Tuning a nanobody against a bacterial DUF192 protein

The target is a bacterial DUF192 domain-containing protein, or possibly one domain of it: MARTPEAWRRGLGLREEGLEALLYLFPEATDAPFSAEGYRFPVVVAFLDGTLRVLQVKRLSPGEVYAPGTAYRGVLEVREGLLSLAPGDQVVS

The starting binder is a 121-residue nanobody: QVQLVESGGRLVQTGGSLRLSCAASGDISSTYLMGWFRQAPGKEREFVAAIRWSDGSAYYADSVAGRFTISRDNAKNTVALQMNSLKPEDTAIYYCAALEGYGGPLRKSYWGQGTQVTVSS

Predicted starting complex, target first:
């Protein structure tokens, strides 16, 4: 459960509530790494293009940092085991 | 509030080595990772390597793993990239970046101006 604005914006594995997925949308492309530091559980991370198509999928254990090696416009992270994601999949809102 | 200045880029031959340095000035207390990105002409910028400021853990792109080594000197607020076994495809402008946040996608909050590395055949 988010208690403050900072907690409300934290990544999926840092949250105390039972949230199962989190979608990040960026106004500009980014190539920054994704960090699972401090996470309480592993996640599957899909890096998305500007049309929300999956570019790359990576499983991260708590504490891992991963850079997808290319620019992306969005990220969908999901608790491991809840959803099957693959490159080319289309995420719909 | 943070300035990053790269140095060390130059022309080298294939198989050669080169060391880049990045000096940070200002308040880096919020920095989670410092690292290097590169951009070749006509290509998108790509991640090269990063080091976690708190404990020195290093992370590398697959294309440079085993050839490049990132290191830090917390006393001088500097990060270095040792590049060995250089290939023509390593030719790029190399940018130092300070990344903030944790637990999710990081923010590239500060950038250096870049230093050119050219690897000739």
């Amino acid at each position: 459960m988010a208690r403050t604005p900072e907690a409300w914006r934290r990544g999926l594995g840092l949250r105390e509530e039972g949230l199962e997925a989190l979608l990040y949308l960026f106004p500009e492309a980014t190539d920054a790494p994704f960090s699972a530091e401090g996470y309480r559980f592993p996640v599957v991370v899909a890096f998305l293009d500007g049309t929300l198509r999956v570019l790359q999928v990576k499983r991260l254990s708590p504490g891992e940092v991963y850079a997808p090696g290319t620019a992306y416009r969005g990220v969908l992270e999901v608790r491991e085991g809840l959803l099957s994601l693959a490159p080319g999949d289309q995420v719909v809102s | 509030q943070v300035q990053l200045v790269e140095s060390g880029g130059r022309l080298v031959q294939t198989g050669g080595s080169l060391r880049l340095s990045c000096a940070a000035s200002g308040d880096i207390s919020s920095t989670y990772l410092m690292g290097w990105f590169r951009q070749a002409p006509g290509k998108e910028r790509e991640f090269v390597a990063a080091i976690r400021w708190s404990d020195g853990s290093a992370y590398y792109a697959d294309s440079v793993a085993g050839r490049f080594t990132i290191s830090r000197d917390n006393a001088k607020n500097t990060v270095a990239l040792q590049m060995n076994s250089l290939k023509p495809e390593d030719t790029a402008i190399y940018y130092c970046a300070a990344l903030e946040g944790y637990g999710g996608p990081l923010r590239k909050s500060y950038w250096g101006q870049g230093t050119q590395v050219t690897v000739s055949s």

Residues are numbered sequentially along each chain, not by an antibody scheme. Every structure and binding outcome described here is computed rather than measured.

The site spans the target's helical Leu14, strand residues Tyr24 and Phe26, and loop residues including Gly11 and the stretch from Asp31 to Glu37. The binder's CDR3 forms backbone hydrogen bonds with target Gly11, Pro33 and Ser35, while its CDR1 and CDR2 both reach target Glu37. Each mutant is compared with the parent, meaning the best design so far.

The first mutant is G104A, in CDR3, where the binder's Gly104 shares a backbone hydrogen bond with target Ser35. The result is a large predicted loss. The complex cannot be modelled with confidence, so there are no new contacts to read, but even a methyl group may crowd this close approach of backbones.

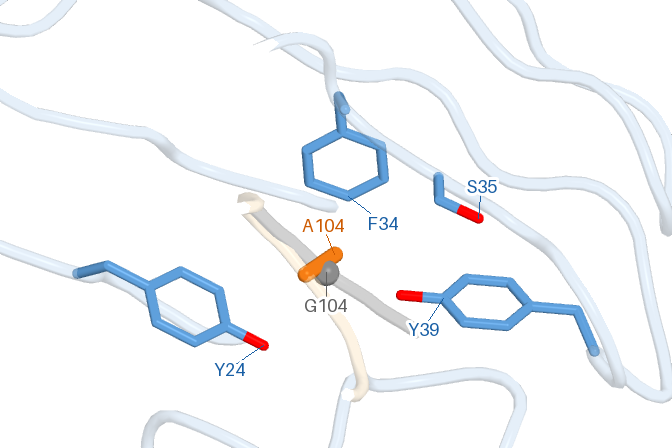
G104A beside target Tyr24, Phe34, Ser35 and Tyr39, with the old side chain gray, the new one orange and target residues blue. These views use one predicted model apiece and draw its polar contacts as dashes; a bond that most other predictions lack is treated as absent in the text.

G104N puts a polar amide at the same glycine opposite target Ser35. Predicted binding is much weaker, again without a reliable arrangement of the two proteins. Asparagine can adopt some backbone shapes typical of glycine, so lack of room is a plausible shared explanation.

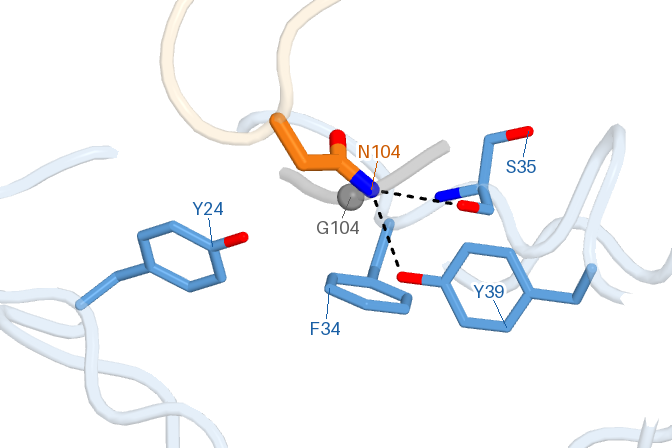
G104N with target Tyr24, Phe34, Ser35 and Tyr39.

Y102V replaces the CDR3 tyrosine that rests against target Leu14. This is predicted to be damaging. The valine contacts target Arg9 instead, and although binder Gly104 gains a hydrogen bond to target Tyr39, binder Lys108 leaves target Ala32. The shorter side chain probably covers less of the helical surface.

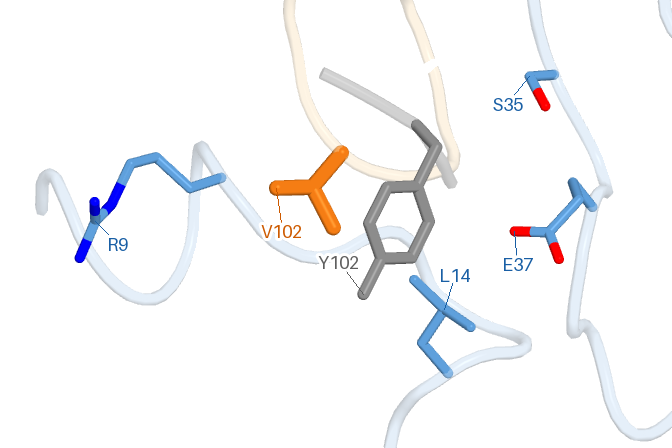
Y102V with target Arg9, Leu14, Ser35 and Glu37.

G103A adds a methyl group to the CDR3 glycine whose backbone bonds to that of target Gly11. The replacement is predicted to be beneficial, and this mutant becomes the parent. Ala103 keeps the bond and also meets target Leu14, a small hydrophobic contact that may explain the gain. The binder shifts as well: its Tyr32 leaves target Ser35, and its framework Phe37 reaches target Val65.

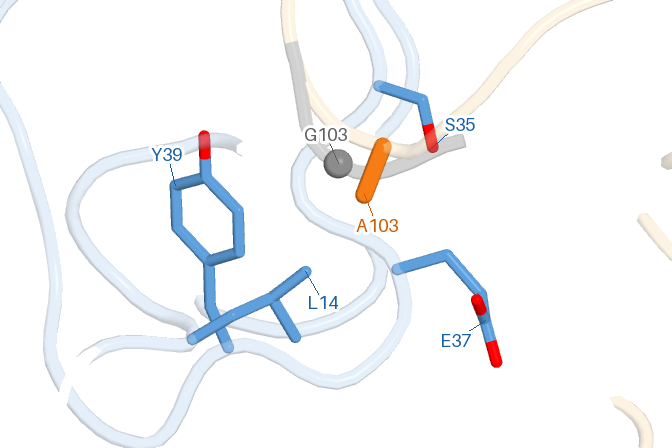
G103A with target Leu14, Ser35, Glu37 and Tyr39.

Y59L/R107A changes two loops. In the parent, CDR2's Tyr59 hydrogen bonds to target Glu37 and lies against it and Gly63, while CDR3's Arg107 only grazes target Ala32. Predicted binding is weaker. Leu59 still touches target Glu37 but has no hydroxyl to offer it, and Ala107 contacts target Trp8. The missing hydrogen bond could matter, though the two effects cannot be separated.

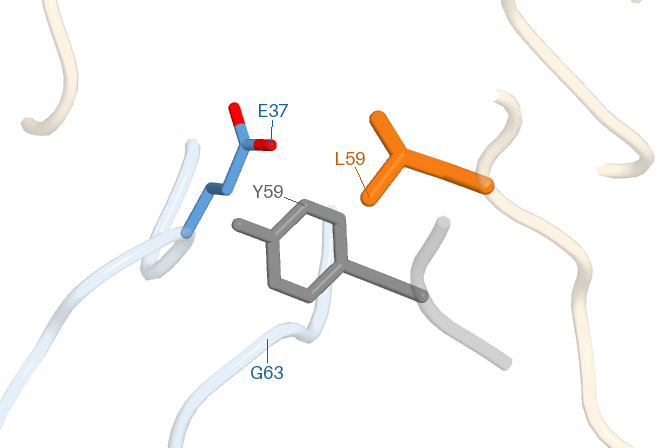
Y59L with target Glu37 and Gly63.

R107Y/S109A replaces the same lightly engaged arginine along with binder Ser109, which sits against target Pro33. The pair brings a predicted gain and is carried forward with Ala103. Tyr107 nestles against target Trp8, Phe26, Pro27, Glu28 and Thr30, and hydrogen bonds to Glu28. Ala109 meets target Ala32, and binder Lys108 forms a salt bridge with target Glu28, while binder Tyr32 and Leu33 let go of target Glu37. An aromatic ring with a polar tip seems well matched to this mixed patch, but neither replacement is tested alone.

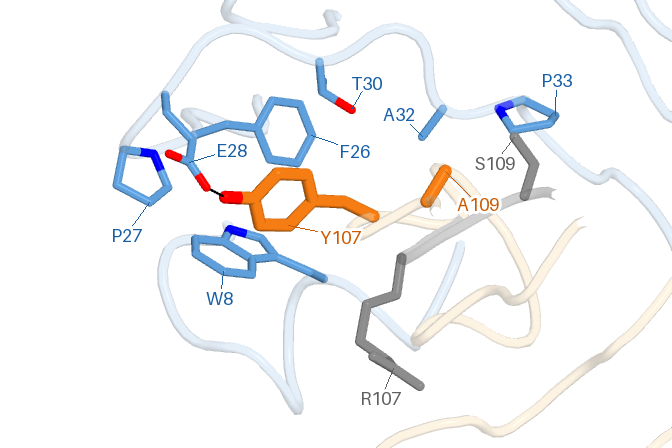
R107Y/S109A with target Trp8, Phe26, Pro27, Glu28, Thr30, Ala32 and Pro33.

A103G removes the methyl group that touches target Leu14 in this new parent. It is predicted to be strongly deleterious. The glycine makes a backbone bond with target Gly11, but binder Leu106 loses its bond to target Pro33 and its contact with Ser35, and binder Tyr107 slips off target Pro27. These knock-on changes suggest that alanine steadies the loop as well as adding contact.

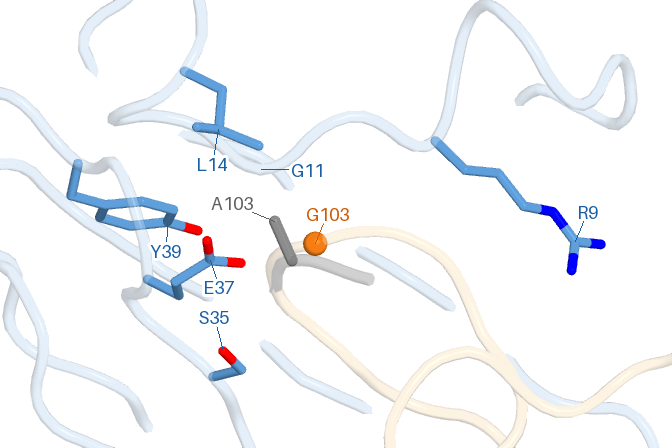
A103G with target Arg9, Gly11, Leu14, Ser35, Glu37 and Tyr39.

Y102T/Y107H exchanges two binder tyrosines. Tyr102 now lies against target Arg9 and hydrogen bonds to its backbone, while Tyr107 covers the patch around target Trp8 and Phe26. Together the replacements give a large predicted loss. Thr102 finds no lasting contact, His107 only brushes the target, and the binder's salt bridge to target Glu28 disappears. New bonds from CDR1 and CDR2 to target Glu37 apparently cannot make up for the lost aromatic packing.

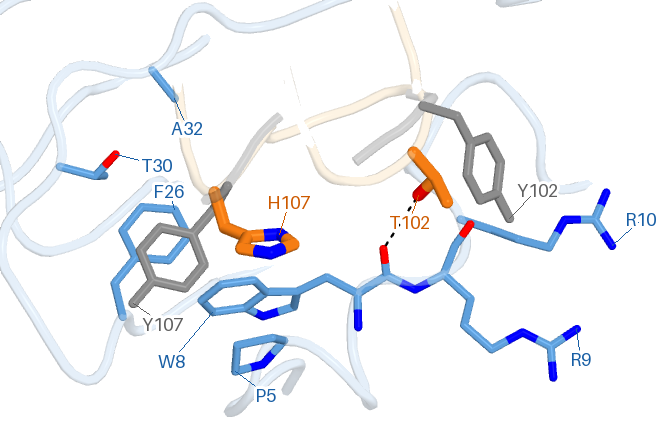
Y102T/Y107H with target Trp8, Arg9, Arg10, Phe26, Thr30 and Ala32.

P105L/L106Y alters the middle of CDR3. Pro105 sits among target Tyr24, Phe26 and Phe34, and Leu106 rests on target Pro33 and Ser35, with a backbone bond to Pro33. This mutant is predicted to bind far more weakly. Leu105 retains only Tyr24 of the three aromatics, and Tyr106 bonds to target Glu37 but gives up Pro33. Proline's compact ring probably suits the aromatic cluster better, although either replacement could be responsible.

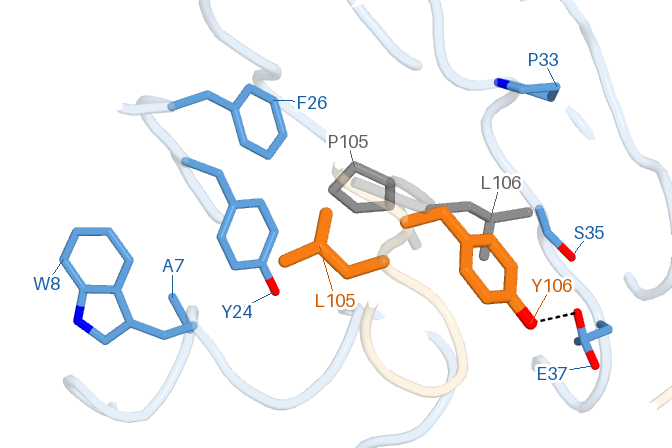
P105L/L106Y with target Trp8, Tyr24, Phe26, Pro33, Ser35 and Glu37.

G104E introduces an acidic side chain at the binder glycine, whose backbone now bonds to both target Ser35 and Tyr39. The replacement is predicted to be severely damaging, and no dependable complex emerges. Since nonpolar, polar and charged replacements fare alike, the likely constraint is space or backbone shape.

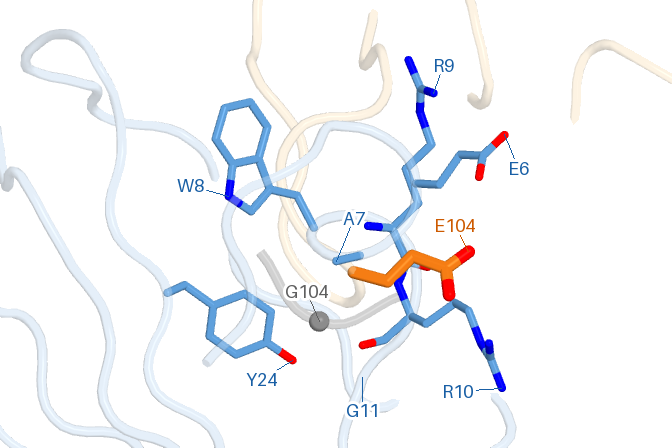
G104E laid onto the parent's pose, with target Trp8, Arg9, Arg10, Gly11 and Tyr24.

A103F/Y107N enlarges the binder residue on target Leu14 and shrinks the one on the Trp8 and Phe26 patch. A large predicted loss follows, with the binder's placement left uncertain. Phenylalanine may be too bulky and asparagine too small to replace the tyrosine ring, but their contributions are unresolved.

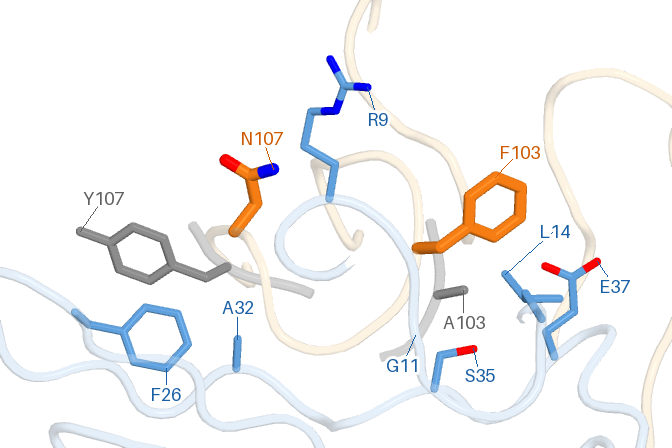
A103F/Y107N with target Arg9, Gly11, Leu14, Phe26, Ala32 and Ser35.

P105D changes only the binder proline that contacts target Tyr24, Phe26 and Phe34. Predicted binding is far weaker, and the modelling settles on no trustworthy complex. Burying a carboxylate among aromatic rings would be costly, and the loop would also lose proline's rigidity.

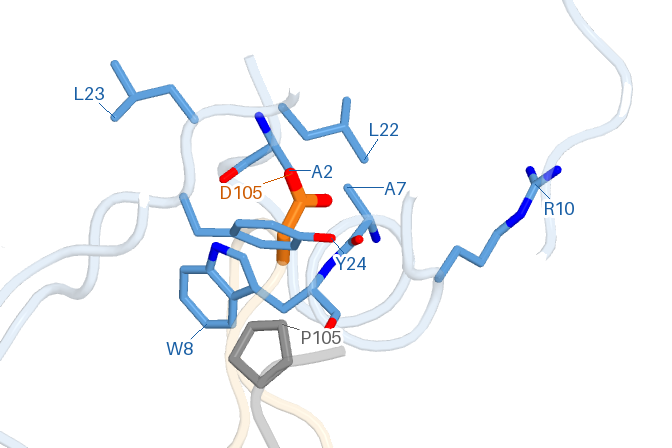
P105D laid onto the parent's pose, with target Ala7, Trp8, Leu22, Leu23 and Tyr24.

E100D/Y107R shortens CDR3's Glu100, whose backbone bonds to target Arg9, and swaps the tyrosine on the Trp8 and Phe26 patch back to arginine. The combination is predicted to be highly deleterious. Asp100 holds no consistent contact, Arg107 merely skims target Thr30 and Ala32, and binder Lys108 loses target Glu28. Ala109 is still present, which hints that the tyrosine matters in the earlier gain, though the change at 100 clouds that reading.

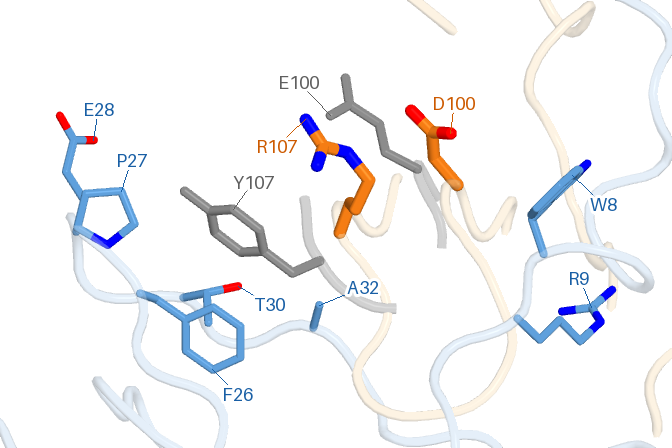
E100D/Y107R with target Trp8, Arg9, Phe26, Pro27, Glu28, Thr30 and Ala32.

G104Y/L106N replaces both binder residues that pair with the target backbone, at Ser35 and Pro33 respectively. Here the predicted loss is large, and no credible binding mode is found. The single replacements at 104 suggest that tyrosine there could be enough to cause this, so little can be concluded about Asn106.

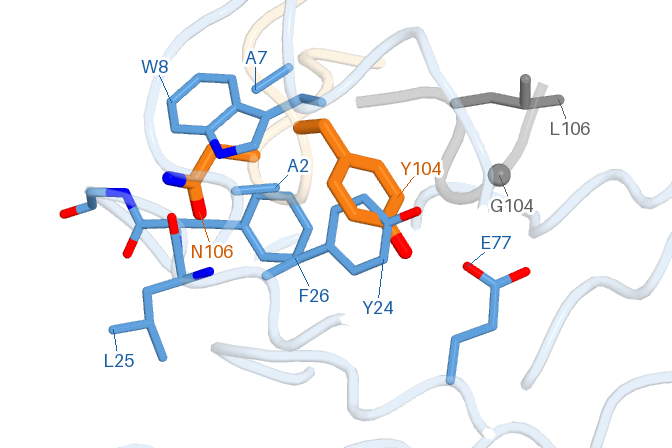
G104Y/L106N laid onto the parent's pose, with target Trp8, Tyr24, Leu25, Phe26 and Pro27.

A109F puts a large ring where the binder's alanine touches target Ala32. This is predicted to be very damaging, and the resulting complex is too uncertain to interpret. Both serine and alanine are accommodated here in the models, so size is the probable obstacle.

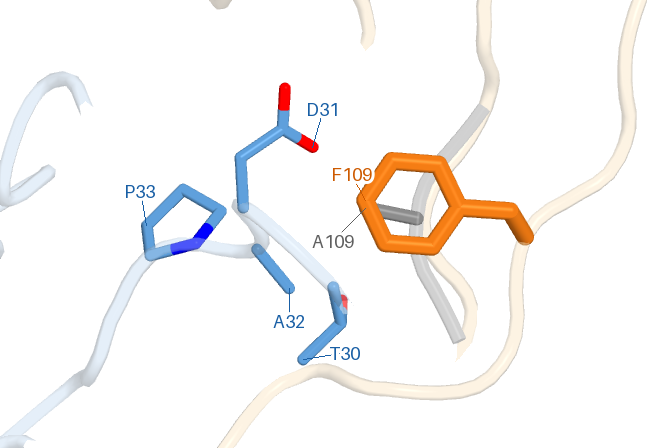
A109F with target Thr30, Asp31, Ala32 and Pro33.

A103T places a small branched, polar side chain at the binder's contact with target Leu14. It is predicted to be neutral, and the parent is retained. Thr103 keeps that contact and hydrogen bonds to the backbone of target Arg9 and Gly11, while binder Tyr107 loses its bond to target Glu28. These changes may roughly cancel.

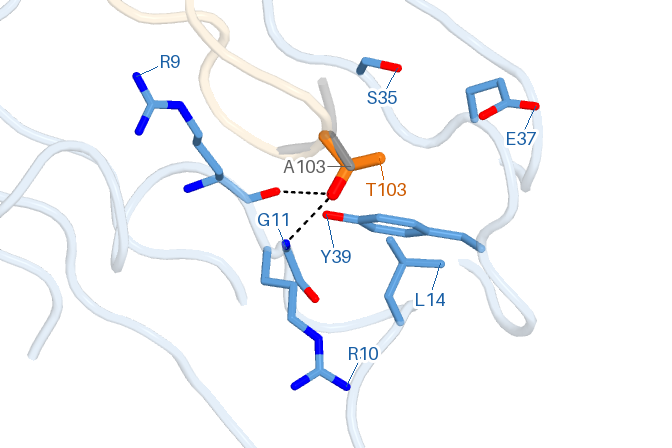
A103T with target Arg9, Gly11, Leu14, Ser35, Glu37 and Tyr39.

The best design overall is G103A/R107Y/S109A, with a confidently modelled interface and much stronger predicted binding than the starting nanobody. Its sequence is: QVQLVESGGRLVQTGGSLRLSCAASGDISSTYLMGWFRQAPGKEREFVAAIRWSDGSAYYADSVAGRFTISRDNAKNTVALQMNSLKPEDTAIYYCAALEGYAGPLYKAYWGQGTQVTVSS

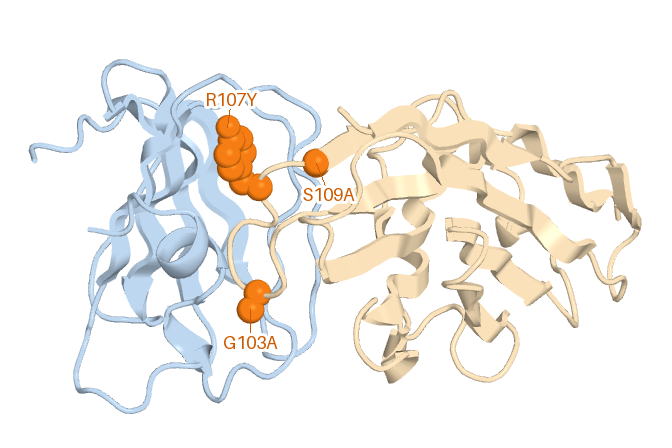
The final complex, with the target pale blue, the binder pale orange and side chains that differ from the start shown as orange spheres.

Against this target, the predictions favor a closely fitted CDR3. They favor glycine at binder position 104, bonded through its backbone to target Ser35 and Tyr39, and a small side chain at 103, alanine or threonine, against target Leu14. The best model has Pro105 in the target's aromatic cluster, Leu106 along target Pro33 and Ser35, and tyrosines at 102 and 107 covering target Arg9 and the Trp8 and Phe26 patch. Binder Lys108 pairs with target Glu28, and a small residue at 109 fits beside target Ala32. The support for Leu106 and Tyr107 comes only from paired replacements.

The predictions argue against adding a side chain at 104, removing the one at 103, placing an acid at 105, adding bulk at 109 or shrinking Tyr102. Extra hydrogen bonds to target Glu37 appear in several mutants with much weaker predicted binding, so they look like a poor trade for snug CDR3 packing.